The target is a bacterial DUF4258 domain-containing protein.

Target sequence: MPLEIEFSKHSLLKIDILKSHGIEITKEKIEEIIKTPDKIELGYKERLIAQKVIDEIHVLRVVYESSSEKIYVVTVYPGRRLRYEKD

Starting minibinder sequence: SPEEEFEIRILISLLKAIQELGMASEESIDSFFIFANAVGAPKAIRAGELALRLYKNGSRDFNEAISILEQ

Modelled complex:
């Protein structure tokens, strides 16, 4: 069954802001990252962080909350591979 | 560093947009705080902490936090 994924208003604003700075991330890409991440970490306030390489020097980190019924994307941010792939 | 400065410019754009669009909320400021800490630069961390404190005190004027990022 398909898992329902919702996006916060902040995550949608963040997509627009990142695009204006040359980092084009679509909602579809974020959904792909959640479904097939390179790794998942436990974040603050029981949020999960799915991470995946998006180019030669960057990963995208997707912060989300998961329940039995749906996934709620809180925010996204890029990161340097060297920083986030070391552990 | 150039990469850090790039990330700081994104932080500036984001906080300005939150303020200008009237989108300040617990969620949006908490998300800003998360990103600021991920950037890791001292001024980014300070700006994130200040934005959170301003919001919790009822302020919707984040210019002081933006100013820290612009230093």
């Amino acid at each position: 069954m398909p898992l329902e994924i919702e996006f916060s208003k902040h995550s949608l604003l963040k997509i627009d802001i990142l695009k204006s700075h040359g980092i084009e991330i679509t909602k579809e890409k974020i959904e792909e990252i959640i479904k097939t991440p390179d790794k998942i970490e436990l974040g603050y306030k029981e949020r999960l962080i799915a991470q995946k390489v998006i180019d030669e020097i960057h990963v995208l980190r997707v912060v989300y909350e998961s329940s039995s019924e749906k996934i709620y994307v809180v925010t996204v941010y890029p990161g340097r591979r060297l920083r986030y792939e070391k552990d | 560093s150039p990469e850090e400065e790039f990330e700081i410019r994104i932080l500036i754009s984001l906080l300005k947009a939150i303020q200008e669009l009237g989108m300040a909320s617990e969620e949006s400021i908490d998300s800003f705080f998360i990103f600021a800490n991920a950037v890791g630069a001292p001024k980014a961390i300070r700006a994130g902490e200040l934005a959170l404190r301003l919001y919790k005190n009822g302020s919707r004027d984040f210019n002081e936090a933006i100013s820290i990022l612009e230093q």

Nothing here is measured in a lab: every structure and every effect is a computer prediction.

The first mutant, Ala38Asp, is predicted to be harmless. In the binder's second helix, Ala38 rests against target Tyr77. Aspartate trades that packing for a salt bridge with target Arg83 and a hydrogen bond to the backbone of target Arg80. The exchange seems even, and the starting design remains the baseline.

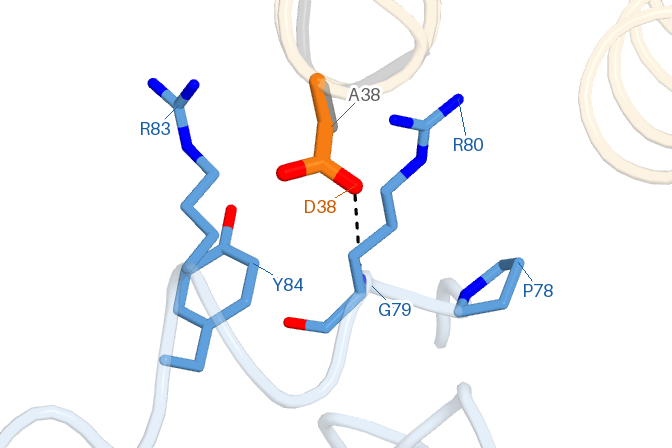
Ala38Asp near target Arg80, Arg83 and Tyr84, with the old binder laid onto the new pose, the old side chain gray, the new one orange and target residues blue. Dashes in these pictures mark polar contacts in a single prediction; the discussion ignores those that don't recur across predictions.

Ser1Asp is predicted to stabilize the complex. Serine at the binder's N-terminus only grazes target Arg80, whereas aspartate forms a salt bridge with it, and binder Glu3 gains contact with target His58. Pairing opposite charges probably explains the gain, and Asp1 joins the baseline.

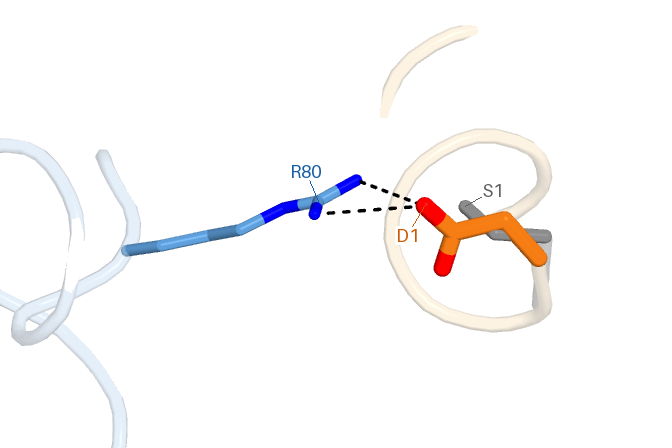
Ser1Asp beside target Arg80.

Glu7Asp + Phe35Trp ranks far worse and is dropped. Binder Glu7 hardly reaches the target, but Phe35 lies against target Lys14, Tyr77 and Pro78. The larger tryptophan may not fit there, although the mutant cannot be placed reliably and neither edit can be singled out.

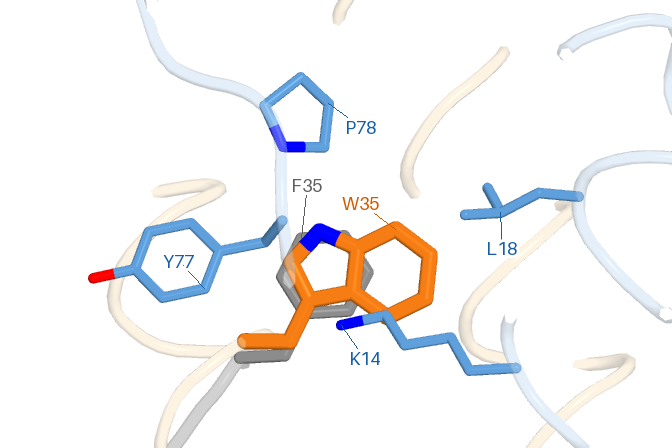
Phe35Trp among target Lys14, Leu18, Tyr77 and Pro78.

With Glu4Phe + Glu7Asp + Ala38Leu, computed binding goes down sharply. The first helix loses one acid and shortens another near target Arg80, while leucine adds bulk where alanine meets target Tyr77. Crowding is plausible, as is a cost from the recurring Glu7Asp, but there is no trustworthy pose to check.

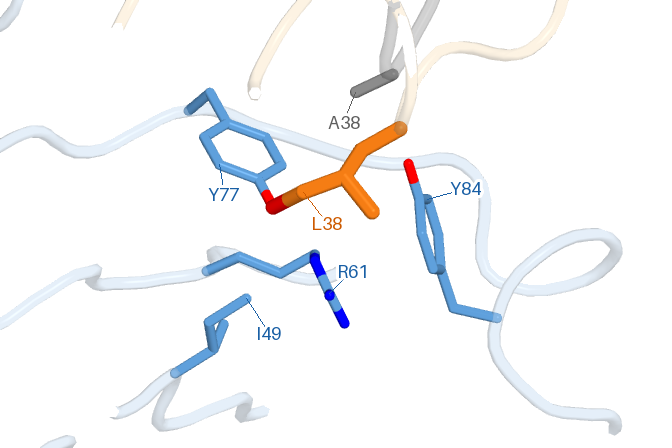
Ala38Leu with target Ile49, Arg61, Tyr77 and Tyr84.

Phe6Arg + Leu14Glu + Ala38Val ranks far better and becomes the baseline. Leu14, in the binder's first helix, offers only nonpolar contact to target His10, Leu13 and Lys14. Glutamate still packs here, and adds a hydrogen bond to His10 and a salt bridge with Lys14, which seems a better match for this partly polar patch. Binder Arg6 keeps the contact with target Ile23 and swaps ring packing on target His21 for a hydrogen bond to its backbone. Binder Val38 stays on target Tyr77. The edits arrive together, so they share the credit.

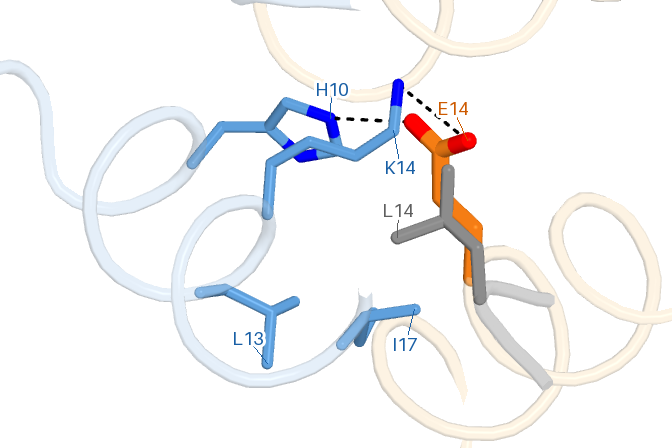
Leu14Glu with target His10, Leu13, Lys14 and Ile17.

Ile10Val leaves computed binding about the same and is not kept. Though a carbon smaller, valine still reaches target Leu18 and His21 from the first helix, suggesting that either branched hydrophobic side chain will serve.

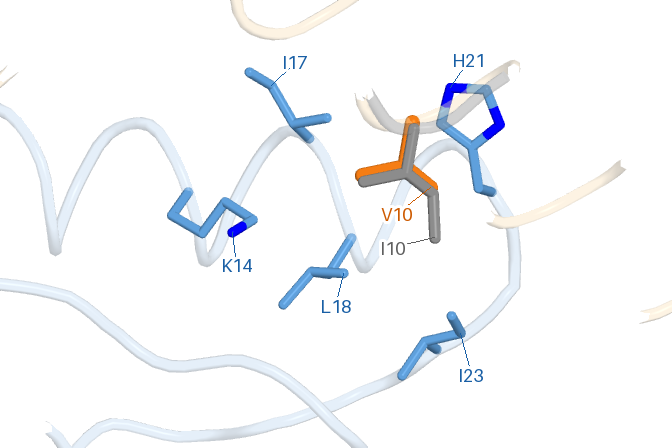
Ile10Val near target Ile17, Leu18, His21 and Ile23.

Glu3Ala + Glu26Thr + Glu27Lys is expected to hurt badly. Each acid gives up a polar contact: binder Glu3 its hydrogen bond to target His58, Glu26 its salt bridge with target Lys45, and Glu27 its hydrogen bond to target Tyr72. The new lysine also sits near target Arg47, where the two positive charges likely repel.

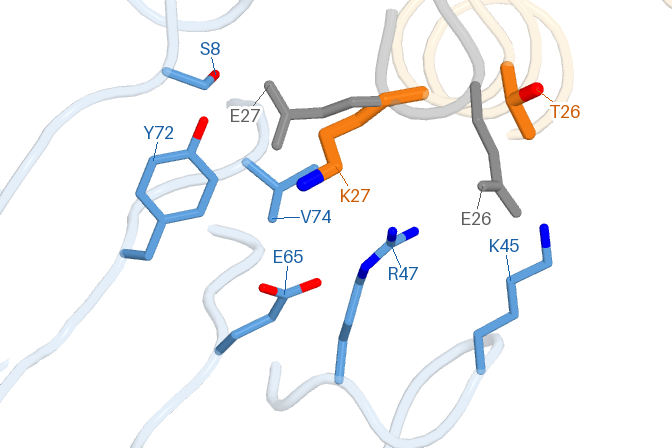
Glu26Thr + Glu27Lys near target Lys45, Arg47, Tyr72 and Val74.

Ile10His is predicted to destabilize the complex greatly. Histidine still touches target His21 but loses target Leu18, and binder Arg6 lets go of target His21 and Ile23. Since valine is tolerated, the likely trouble is a flat, polar ring in a spot suited to an aliphatic side chain.

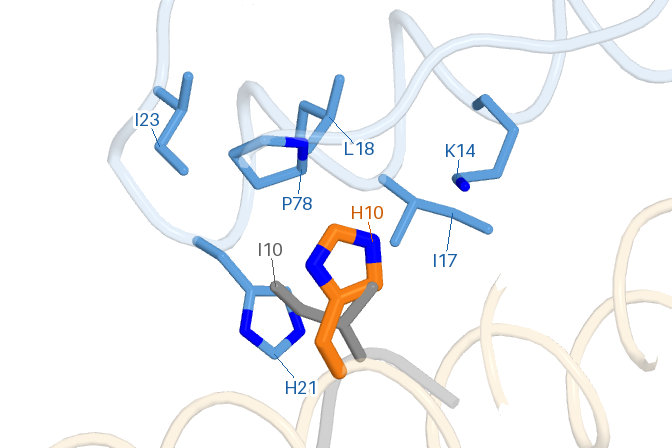
Ile10His among target Ile17, Leu18, His21 and Ile23.

Computed binding goes down steeply for Glu27Pro + Phe35Ile. Proline removes the hydrogen bond to target Tyr72 and may disturb the second helix. Isoleucine keeps target Tyr77 but misses Pro78, which the phenyl ring reaches. Binder Asp30 also loses its salt bridge with target Arg47, so the changes spread beyond the edited sites.

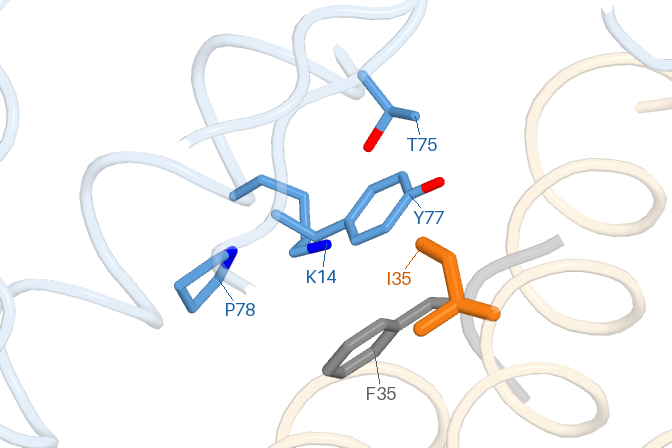
Phe35Ile with target Lys14, Thr75, Tyr77 and Pro78.

Glu14Ala + Ile18Ala + Glu27Lys is predicted to be very harmful. The alanines cut back two side chains that cover target His10, including the acid paired with target Lys14, and position 27 again has its charge reversed. Any of these could matter, but the mutant's placement is too uncertain to show new contacts.

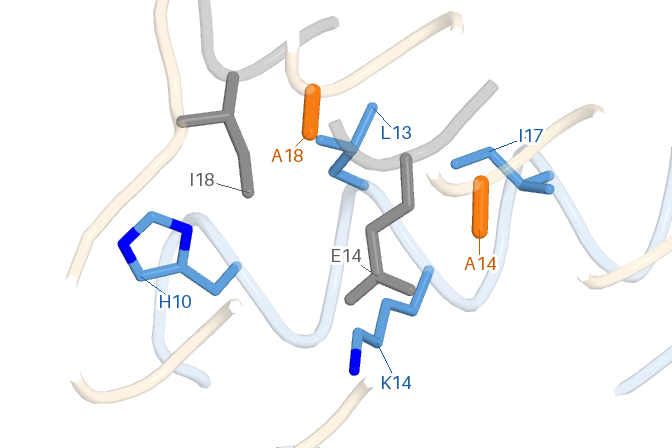
Glu14Ala + Ile18Ala near target His10, Leu13, Lys14 and Ile17.

Asp30Glu + Ile34Leu is expected to help, and both second-helix edits enter the baseline. The longer acid keeps the salt bridge with target Lys45 but drops the one with Arg47, while leucine, like isoleucine, lies against target Tyr44 and Tyr77. These contacts alone do not explain the gain. A subtle repositioning might, since binder Glu7 now pairs with target Arg80 and binder Glu27 reaches target Val74.

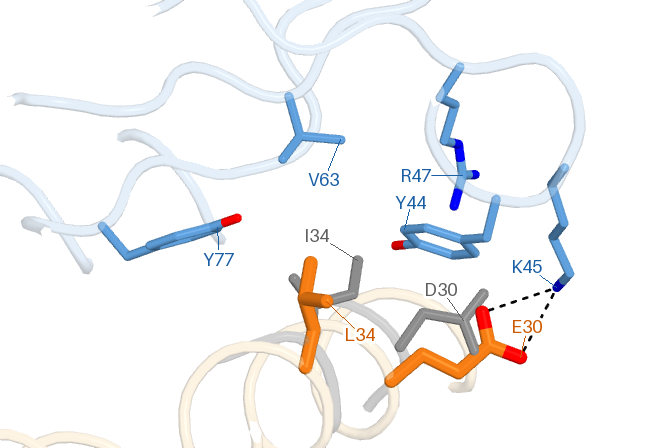
Asp30Glu + Ile34Leu with target Tyr44, Lys45, Arg47 and Tyr77.

Asp1Trp + Glu4Tyr + Ser28Thr ranks worse. Tryptophan forfeits the salt bridge with target Arg80 and finds no lasting partner, and binder Glu3 loses target His58 and Arg80. Position 4 stays marginal and position 28 still meets target His10, so the lost N-terminal contacts are the likeliest cause.

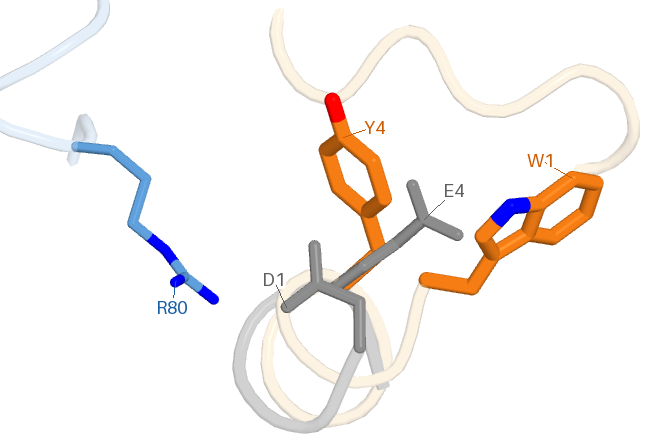
Asp1Trp + Glu4Tyr beside target Arg80.

Arg9Val + Val38Met is predicted to be harmful. Position 9 only brushes target His21 either way. Methionine keeps target Tyr77 and extends to Arg61 and Gly79, but the backbone hydrogen bond to target Arg83 disappears and binder Leu34 comes off Tyr77. A longer side chain may thus gain contacts at the expense of more useful ones.

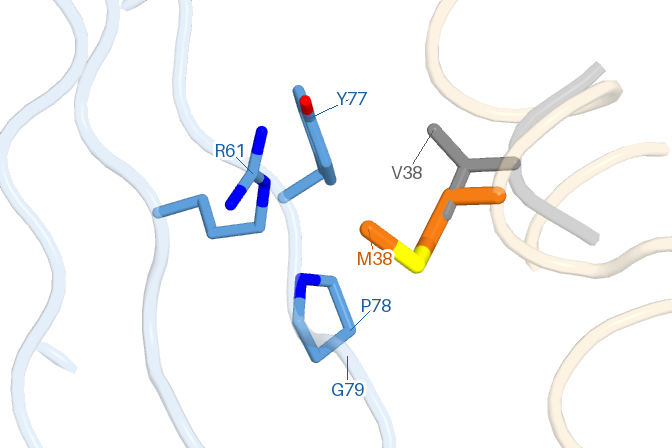
Val38Met among target Arg61, Tyr77, Pro78 and Gly79.

Ser28Arg is predicted to destabilize the complex. Both side chains touch target His10, but with arginine, binder Ser31 loses that histidine and binder Glu27 leaves target Tyr72 for a salt bridge with Arg47, close to the like-charged target Glu65. The added bulk appears to unsettle its neighbours.

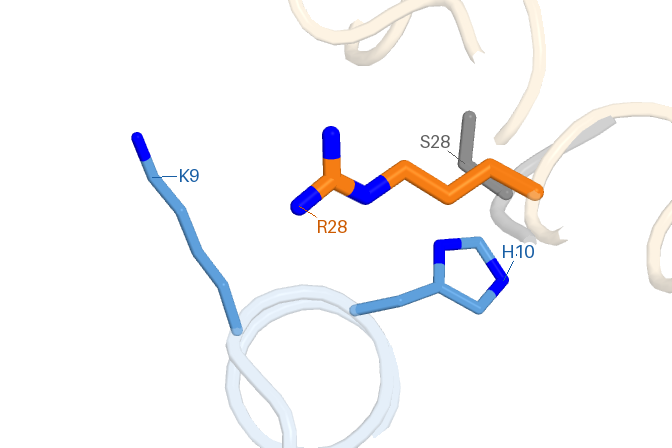
Ser28Arg beside target Lys9 and His10.

Arg6Phe ranks about level with the baseline, which keeps arginine. The restored ring lies against target His21, Ile23 and His58, apparently making up for the lost hydrogen bond. This reversal suggests that the earlier triple mutant owes its gain mainly to Leu14Glu, Ala38Val or both.

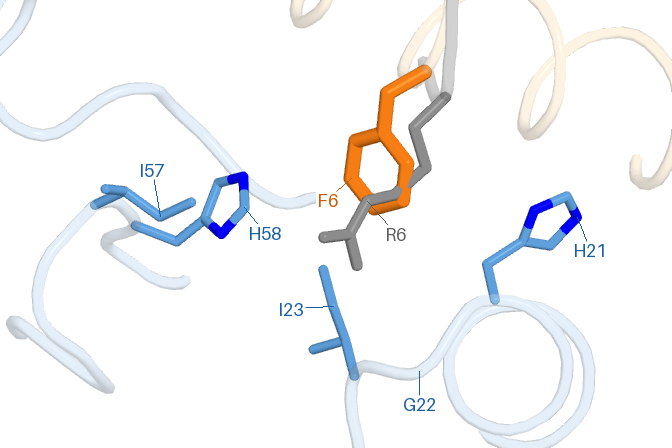
Arg6Phe with target His21, Ile23 and His58.

Ser13Thr + Ile18Phe + Phe35Gln is expected to hurt considerably. Threonine preserves the hydrogen bond to target His21, and the new phenylalanine keeps target His10 while adding Leu13. Glutamine hydrogen-bonds to target Lys14 but loses Pro78, and binder Ser31 and Leu34 lose target His10 and Tyr77, respectively. Removing the ring at 35 is a plausible cause, though not an isolated one.

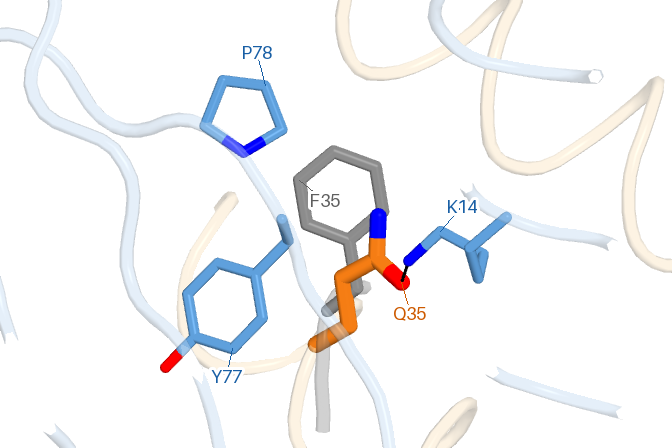
Phe35Gln near target Lys14, Tyr77 and Pro78.

Glu5Lys + Ser31Ala + Ile34's replacement Leu34Gln ranks far worse. Binder Glu5 has no regular partner, but Ser31 sits against target His10 and Thr75, and Leu34 against target Tyr44 and Tyr77. A polar amide may suit those rings poorly, or the serine hydroxyl may matter; with no dependable pose, both remain guesses.

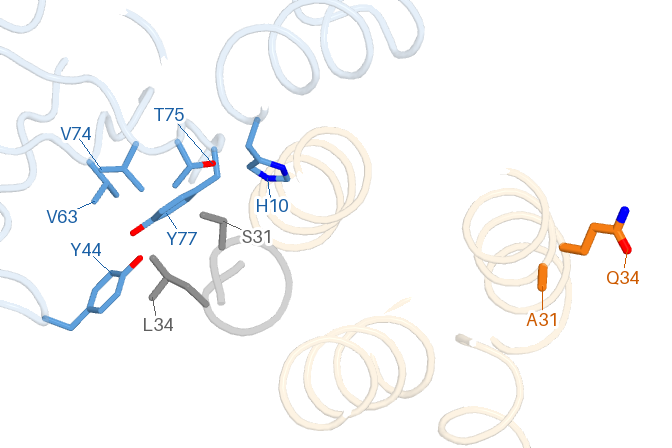
Ser31Ala + Leu34Gln laid onto the earlier design's pose, with target His10, Tyr44, Thr75 and Tyr77.

Asn37Lys + Arg53Ser is predicted to be harmless and is not carried forward. These sites, in the binder's second and third helices, make no consistent target contact before or after, which fits the unchanged ranking.

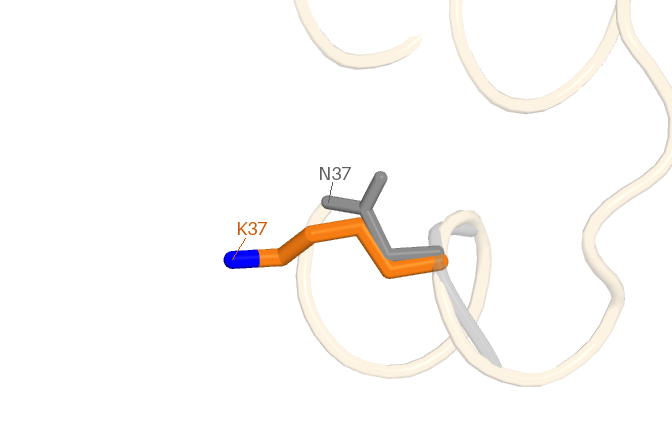
Asn37Lys, with no target residue close enough to draw.

The best design overall carries Ser1Asp + Phe6Arg + Leu14Glu + Asp30Glu + Ile34Leu + Ala38Val. It ranks far better than the start, and its interface is predicted with confidence.

Final sequence: DPEEEREIRILISELKAIQELGMASEESIESFFLFANVVGAPKAIRAGELALRLYKNGSRDFNEAISILEQ

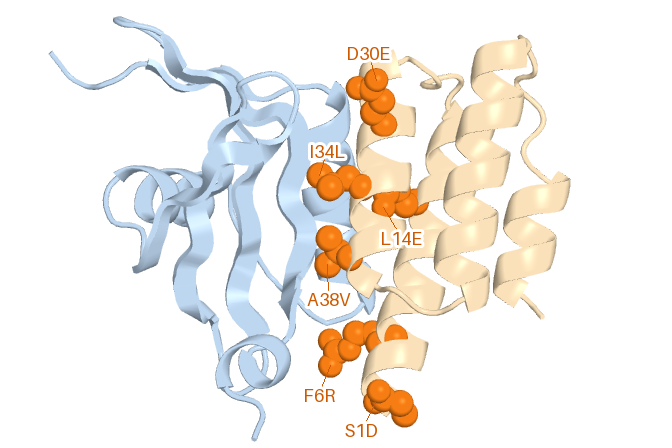
The whole final complex, with the target pale blue, the binder pale orange and side chains that differ from the start as orange spheres.

The predictions favor a binder that surrounds hydrophobic packing with acids facing the target's basic and polar residues. Binder Asp1 and Glu7 pair with target Arg80, Glu14 with target Lys14 and His10, and Glu26 and Glu30 with target Lys45, while Glu3 and Glu27 hydrogen-bond to target His58 and Tyr72. For packing, they favor isoleucine or valine at binder position 10 against target Leu18 and His21, and leucine at 34, phenylalanine at 35 and a compact residue such as valine at 38 around target Tyr77. Position 6 accepts arginine or phenylalanine.

Single edits argue against histidine at binder position 10 and arginine at 28. Combined edits suggest, less certainly, avoiding the loss of interface acids, lysine or proline at 27, glutamine at 34, any replacement of Phe35, and long side chains at 38.